Interviewer: What is the target here, and what is being fitted to it?

Designer: The target is an N-acetyltransferase from Cytophagales, possibly just one domain of it. The binder is a 68-residue minibinder: two helices joined by a loop.

Interviewer: Here are the two starting sequences.
Target: MGNRYTLRAVAEADGPVVSLVLVTLGNDHPDVWEMDLPYLLWESMGTRAASQLVARIFRERHPLAARLLGSCHVHRIITNALQQHSTERVR
Starting design: MDKEEIKEQKKELKIQIKILKELIKHLSGSDDEDEDDEEDDDDILDPLVKLLEKATEQLKKLEKLEKE

Co-folded model of the target and the binder:
């Protein structure tokens, strides 16, 4: 049980989408994954639903990291990133 | 709203519709049932489909306005 994973997430608005970059730090080199989230998804379903979607896809991409980090931790990291950058949207 | 604004709104909406379709396809194709942990709110697919339908209807409305 010596393996540890760290997940960082950074979100940035890019026109009609929010670009989310996830960096998974583990045993070797970091894995960097980027996805775009439509603004309409965010407006309609809210940050929590957007975070659940991203976390679900992250779990498929990195099942070991997601299992070791825990679903609550992954959701929190993604939610924090989305909230920090979504508040800078046009009023 | 002038025609240039309508064209820009259409372009942005088309980008978002494309991503929504890809997300729905991805989620529908994932039959591994990996949502049995704490993720009991796995009805996100239904709201996404409804959102795609609404976005498609908005695109049709913009196309109609563009002709007028």
């Amino acid at each position: 049980m010596g393996n540890r994973y760290t997940l960082r997430a950074v979100a940035e608005a890019d026109g009609p989408v929010v670009s989310l970059v996830l960096v998974t730090l583990g045993n070797d080199h970091p894995d960097v994954w980027e996805m775009d989230l439509p603004y309409l998804l965010w407006e309609s379903m809210g940050t929590r639903a957007a975070s659940q979607l991203v976390a679900r896809i992250f779990r498929e991409r990195h099942p070991l990291a997601a299992r070791l980090l825990g679903s609550c931790h992954v959701h929190r990291i993604i939610t924090n990133a989305l909230q920090q950058h979504s508040t800078e949207r046009v009023r | 709203m002038d025609k240039e604004e309508i064209k820009e709104q259409k372009k942005e909406l088309k980008i978002q519709i494309k991503i929504l379709k890809e997300l729905i396809k991805h989620l529908s194709g994932s039959d591994d049932e990996d949502e049995d942990d704490e993720e009991d709110d796995d009805d996100i697919l239904d709201p996404l489909v409804k959102l795609l339908e609404k976005a498609t209807e908005q695109l049709k409305k913009l196309e109609k306005l563009e002709k007028e």

Interviewer: Where on the target does the binder sit, and how far can we trust the picture?

Designer: Mostly on helical residues of the target: L40, L41, S44 and M45, then L53, R56, I57 and E60, with P16 and P38 at one edge. That makes a greasy middle with a charged end. The binder's helix 1 runs from E12 and I15 near P16 to H26 near E60, while I44, P47, L48 and L51 of helix 2 cover L41 and M45. All of this, structures and outcomes alike, is computed by a structural model; it is plausible but has not been tested in a laboratory.

Interviewer: The first mutant is I15F+E35S+E38R+L48V. What do those residues do beforehand?

Designer: I15 on helix 1 rests against the target's P16, and L48 on helix 2 covers L41 and M45. E35 and E38 have no steady target contact. The mutant scores far below the starting design, which stays the working design. The model finds no placement it trusts, so there are no new contacts to interpret, and four substitutions at once leave the culprit unknown.

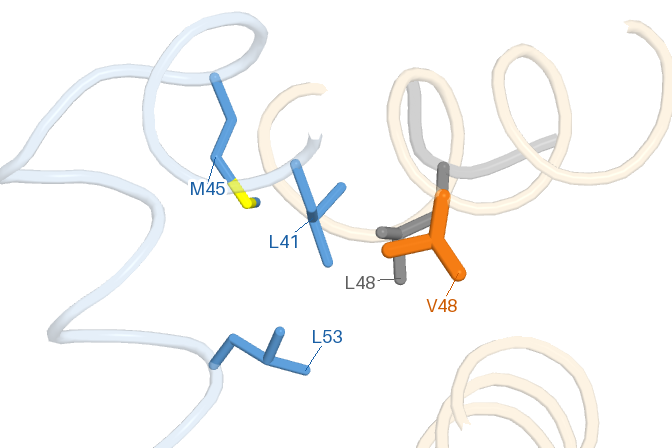
L48V on the binder, with the old side chain in gray, the new one in orange and target residues L41, M45 and L53 in blue. Throughout, dashed lines are the polar contacts of just the one model drawn; the text follows the consensus of the predictions, so the two can differ.

Interviewer: Next is L51A, a single substitution on helix 2.

Designer: L51 touches the target's L40, L41 and S44. Cutting it back to alanine makes computed binding go up, so L51A joins the working design. Yet A51 keeps only L41, and elsewhere Q16 loses its H-bond to the backbone of Y39, while L23 and L27 let go of L53. The contacts don't explain the gain; one inference is that leucine is bulkier than this spot needs.

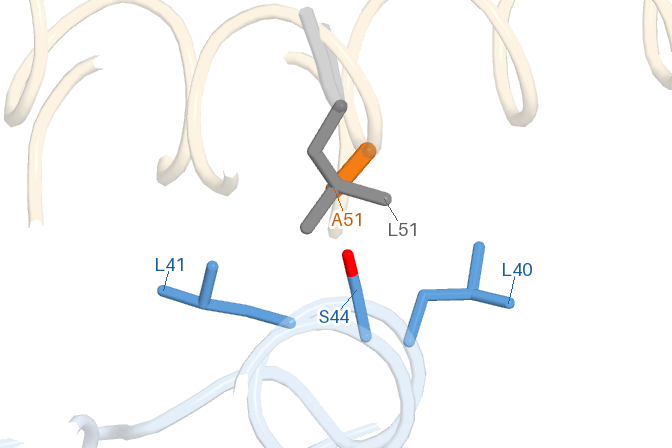
L51A on the binder, near target residues L40, L41 and S44.

Interviewer: What about L27M, on helix 1?

Designer: In the working design L27 lies against the target's R56. Predicted affinity is essentially unchanged with methionine, and the substitution is not kept. M27 reaches L53 and I57 as well as R56. Both side chains are nonpolar and similar in size, which probably explains why the swap matters so little.

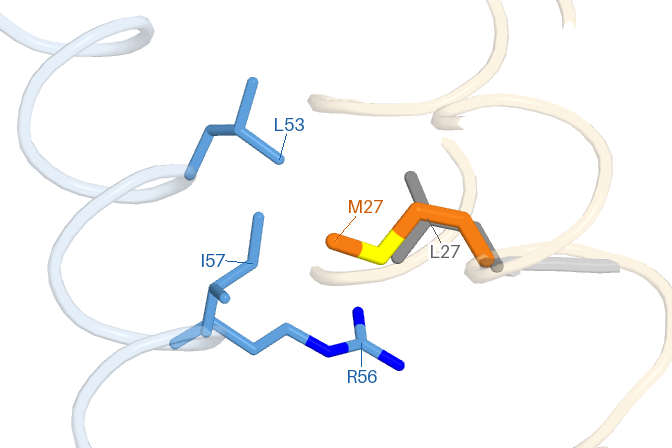
L27M on the binder, near target residues L53, R56 and I57.

Interviewer: Then L23H, one turn earlier on the same helix.

Designer: L23 sits against the target's M35. With histidine there, the model predicts a large loss, and the working design stays as it is. On paper the contacts improve: H23 touches M35 and I57 and its side chain H-bonds to the backbone of D36, while I19 gains D36 and L48 gains L53. Those contacts don't account for the drop, a reminder that a longer contact list is not a better score.

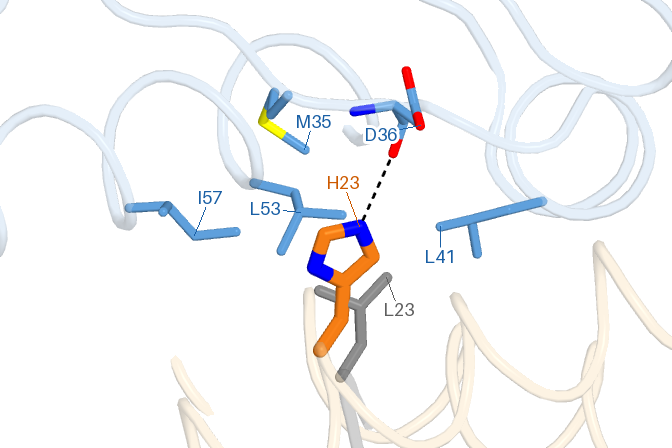
L23H on the binder, near target residues M35, D36, L41, L53 and I57.

Interviewer: I15M takes us back to the P16 end.

Designer: I15 rests on P16 of the target. The methionine mutant scores below the working design and is dropped. M15 still touches P16 and adds V17. Methionine is longer and more flexible than isoleucine, so a plausible inference is that the extra reach costs more than the added contact returns.

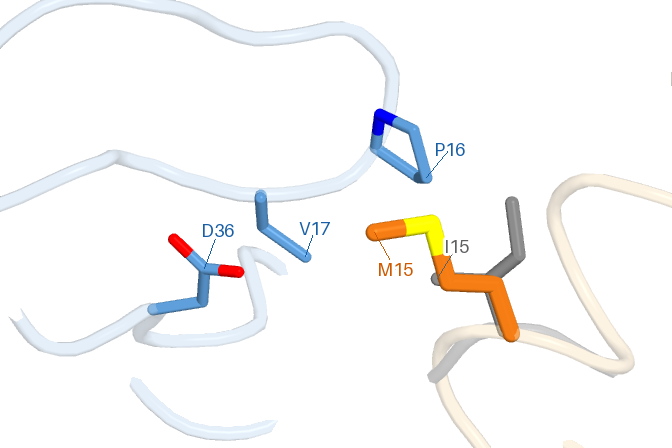
I15M on the binder, near target residues P16, V17 and D36.

Interviewer: E57A is on helix 2. Does E57 touch the target at all?

Designer: No, it has no steady target contact. Removing its charge leaves the score about where it was, and E57 stays. A57 has no steady contact either, so a flat result is what one would expect from a residue away from the interface.

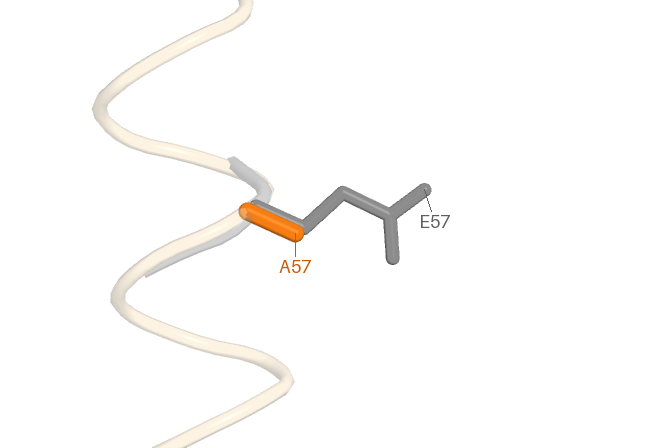
E57A on the binder, with no target residue close enough to be drawn.

Interviewer: Position 15 again, this time I15V.

Designer: The starting point is the same: I15 against the target's P16. Computed binding holds level, so the working design keeps its isoleucine. V15 still meets P16. Valine is a little smaller but equally nonpolar and also branched, which likely makes it an easy stand-in.

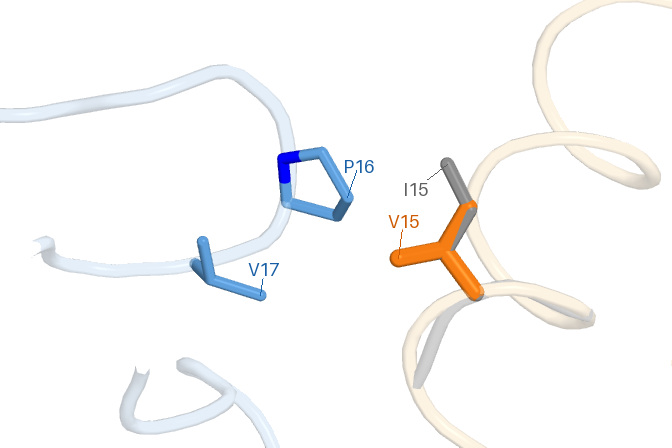
I15V on the binder, near target residues P16 and V17.

Interviewer: And I19M, one turn further along helix 1?

Designer: I19 packs against the target's P38. The mutant brings a large predicted loss, and I19 remains. M19 touches V17, D36 and P38, and Q16 regains its H-bond to the backbone of Y39, so the contacts again fail to explain the result. Methionine's greater length and flexibility may be a poor match here, but that is only an inference.

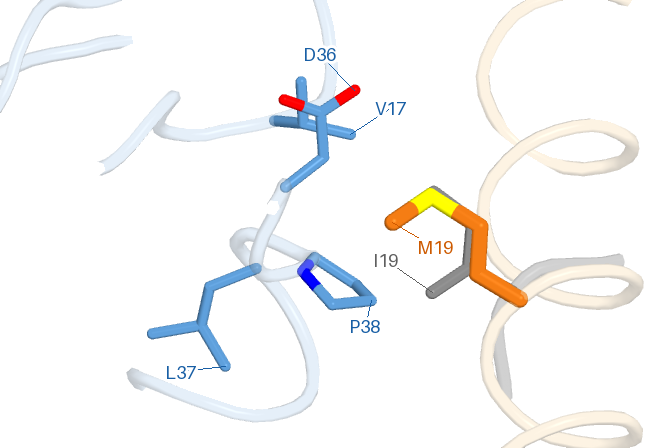
I19M on the binder, near target residues V17, D36, L37 and P38.

Interviewer: D43A removes a charge near the start of helix 2.

Designer: D43 is only loosely near the target's M45, A49 and Q52. Predicted affinity is neither higher nor lower to any meaningful degree, and the substitution is not adopted. A43 stays loosely near M45 and A49 but no longer reaches Q52. So slight a contact probably has little to give or lose.

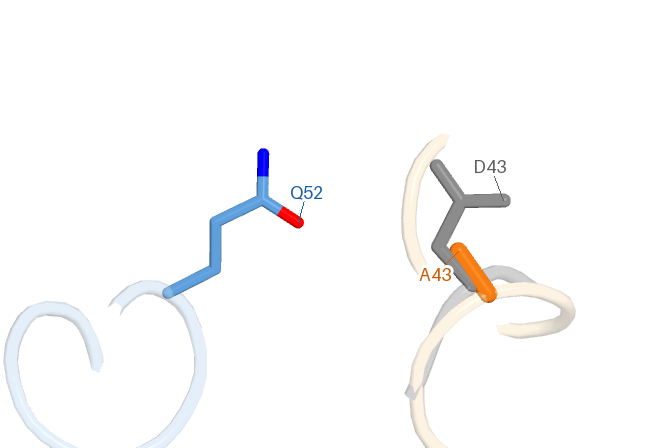
D43A on the binder, near target residue Q52.

Interviewer: Now a group: E12R+L27Y+A51K+A55G.

Designer: E12 touches P16 of the target, L27 touches R56, A51 touches L41, and A55 is just within reach of L40. Together the substitutions score far below the working design, which is unchanged. The model gives no trustworthy placement, so the new contacts can't be read. The charge K51 would bring toward the nonpolar L41 is one possible problem, but nothing here isolates it.

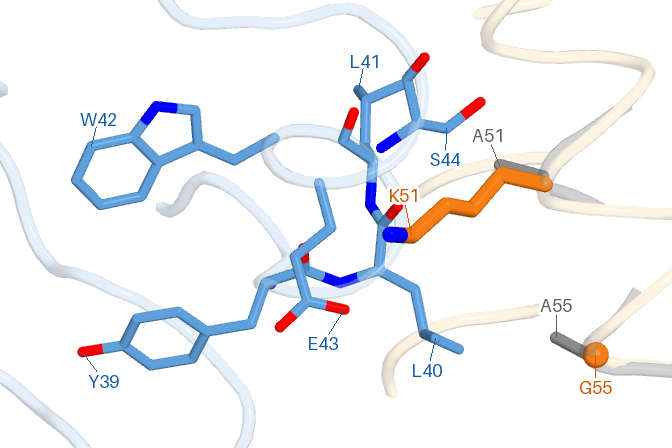
A51K and A55G on the binder, laid onto the earlier design's pose near target residues Y39, L40, L41, W42, E43 and S44.

Interviewer: The next mutant is L20M+P47A, one substitution on each helix.

Designer: L20 covers the target's P38 and L41, and P47 sits against M45. This pair scores above the working design, and both substitutions are carried forward. Curiously, the listed contacts are identical: M20 still meets P38 and L41, and A47 still meets M45. The contacts therefore give no reason for the gain, and the two effects can't be separated.

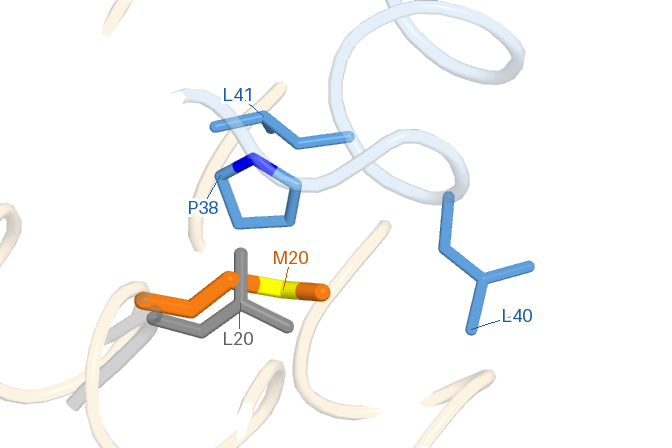
L20M on the binder, near target residues P38, L40 and L41.

Interviewer: Another group, all facing the same end of the target: E12I+I19A+M20R+A55I.

Designer: E12 touches P16, I19 touches P38, M20 covers P38 and L41, and A55 is loosely near L40. Computed binding goes down sharply, and none of the four is kept. Once more the model has no placement it trusts. Two plausible burdens are the trimmed side chain at 19 and the positive charge at 20, beside nonpolar target residues, though the group can't tell us which matters.

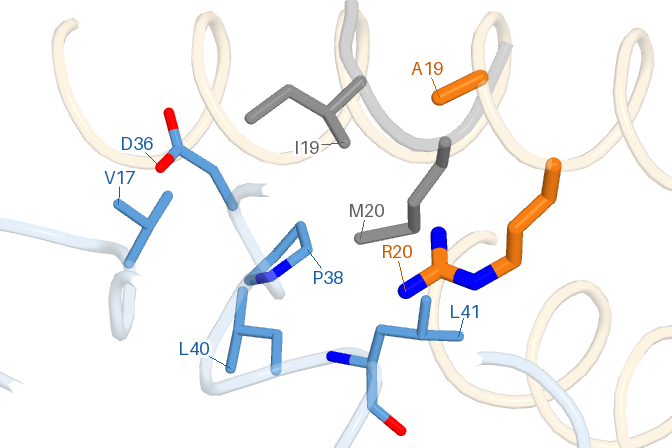
M20R and I19A on the binder, near target residues V17, D36, P38, L40 and L41.

Interviewer: I44M is a single substitution on helix 2.

Designer: I44 packs against Q52 and L53 of the target. The mutant scores level with the working design, which keeps isoleucine. M44 touches the same two residues. One nonpolar side chain replaces another and the contacts hold, so the tie makes sense.

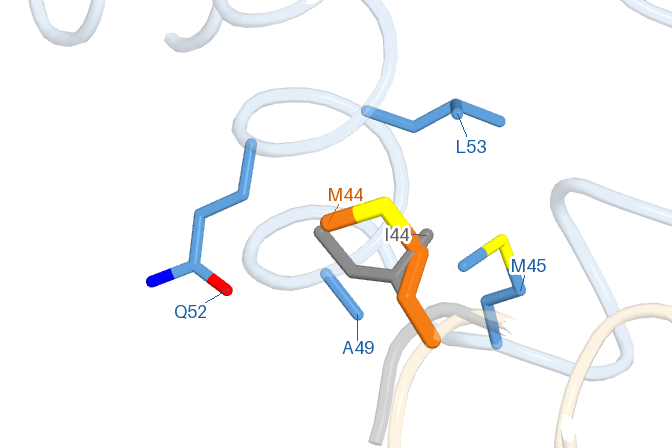
I44M on the binder, near target residues M45, A49, Q52 and L53.

Interviewer: What of H26T+D46K+A47N+A51P?

Designer: H26 touches the target's E60 and H-bonds to it. A47 meets M45, A51 meets L41, and D46 has no steady target contact. Overall, there is no real change in predicted affinity, and the group is set aside. T26 loses E60 but touches I57, N47 keeps M45, P51 meets L41 and S44, and K46 still touches nothing steadily. Elsewhere L23 and L27 gain I57, D41 gains R56, and M20 loses P38. Gains and losses may be cancelling out.

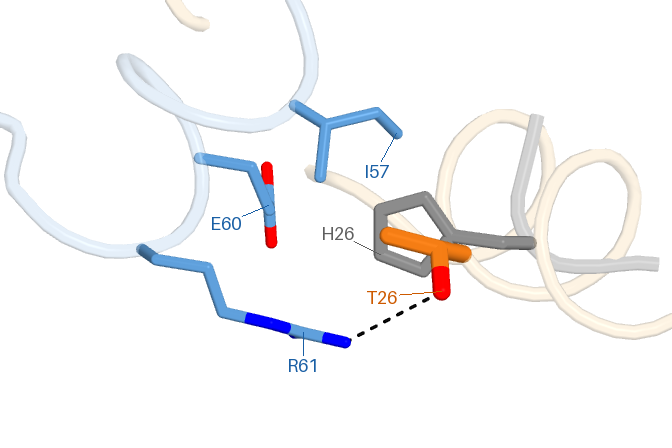
H26T on the binder, near target residues I57, E60 and R61.

Interviewer: L13M+L23W+A47L+A51F brings in larger side chains.

Designer: L13 is loosely near the target's L40, and L23 loosely near M35, L41, L53 and I57. A47 meets M45 and A51 meets L41. The model predicts a loss, so the working design stands. W23 spreads over D36, L37, P38, L41, L53, V54 and I57, and F51 reaches L41, S44 and M45. But M13 and L47 have no steady contact, Q16 loses L40, M20 loses P38, and H26 loses its H-bond to E60. Bulk at 23 and 51 may be disturbing its neighbors, though no single substitution can be blamed.

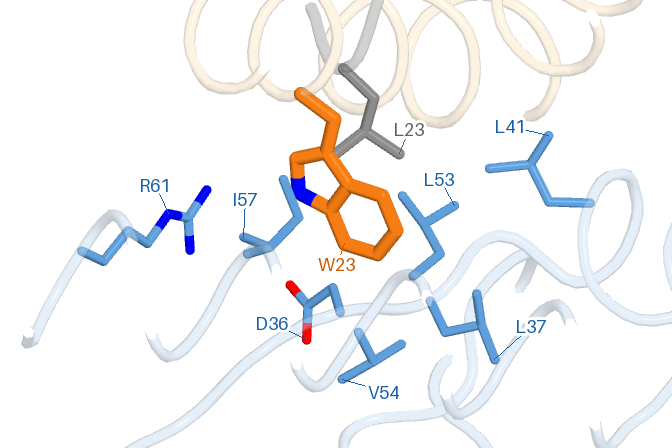
L23W on the binder, near target residues D36, L37, L41, L53, V54, I57 and R61.

Interviewer: L23H and L27M return, now together: L23H+L27M+S30I+L48M.

Designer: L23 has only loose contacts, with M35, L41, L53 and I57 of the target. L27 touches R56, S30 in the loop H-bonds to R56, and L48 covers L41. This time there is a predicted gain, and all four substitutions enter the working design. H23 meets M35 and H-bonds to the backbone of D36. M27 reaches L53 and R56, I30 touches R56 and E60, and M48 covers L41, M45 and L53. Q16 also regains its H-bond to the backbone of Y39, I19 adds D36 and M20 adds L40. The broader nonpolar contact probably helps. L23H alone was a large loss in an earlier background, so its value seems to depend on its surroundings.

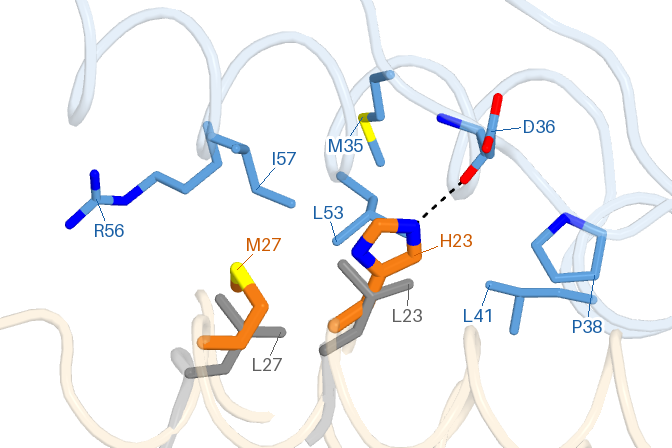
L23H and L27M on the binder, near target residues M35, D36, P38, L41, L53, R56 and I57.

Interviewer: And E33K, in the loop?

Designer: E33 has no steady target contact. The lysine mutant scores above the working design and replaces it. K33 comes only loosely near R56, and since both are positive, that contact is an unlikely source of the gain. The clearer change is at D37, which now forms a salt bridge with the target's R56. Those opposite charges may be what helps, though the link is an inference.

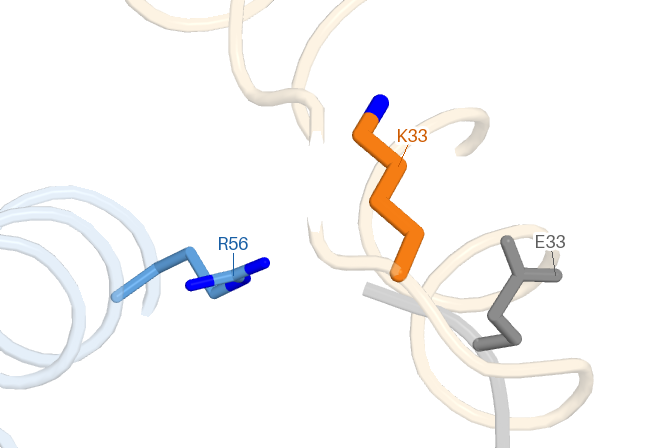
E33K on the binder, near target residue R56.

Interviewer: So where does the working design end up?

Designer: The E33K mutant is the overall best, and its score is far above the starting design's. It carries L20M, L23H, L27M, S30I, E33K, P47A, L48M and L51A, and the model is confident in its placement.
Final design: MDKEEIKEQKKELKIQIKIMKEHIKHMSGIDDKDEDDEEDDDDILDAMVKALEKATEQLKKLEKLEKE

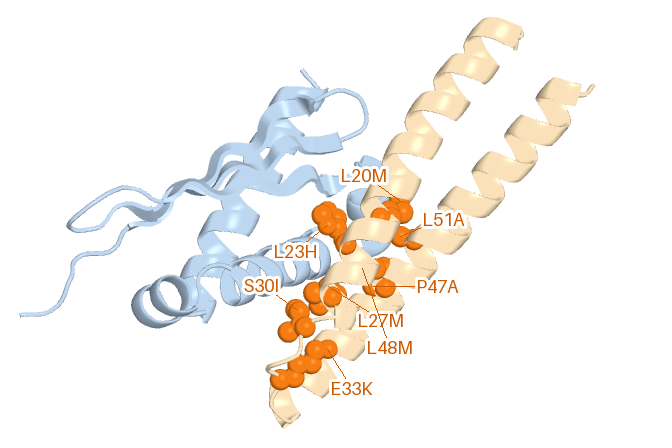
The whole final complex, with the target in pale blue, the binder in pale orange and the side chains that differ from the start as orange spheres.

Interviewer: What does this target want from a binder?

Designer: The predictions favor a nonpolar core with polar and charged contacts around it. At 15, a branched nonpolar side chain suits P16: isoleucine and valine tie, while methionine scores lower. At 19, isoleucine against P38 is worth keeping; methionine alone is a large predicted loss, and alanine appears only in a failed group.

On helix 2, position 51 favors a small side chain beside L41. Alanine beats leucine on its own, and the groups carrying lysine or phenylalanine there score lower, though they don't isolate it. Position 44 takes isoleucine or methionine against Q52 and L53. Methionine at 20 and 48 and alanine at 47 come with gains, but only in company.

Around that core, Q16 H-bonds to the backbone of Y39 and L40, and H26 to E60, although a group without H26 holds level. H23 H-bonds to the backbone of D36, but it pays off only alongside other substitutions. Near the arginines, acidic side chains fit: D37 pairs with R56 and R59, and D41 with R56. M27 and I30 add nonpolar contact beside them.

As for what to avoid, the predictions warn against long, flexible side chains at 15 and 19 and, less certainly, against bulk or charge at 51 and a positive charge at 20. They also warn against judging a mutant by its number of contacts: L23H and I19M both gain contacts and score far lower, while L51A loses several and scores higher.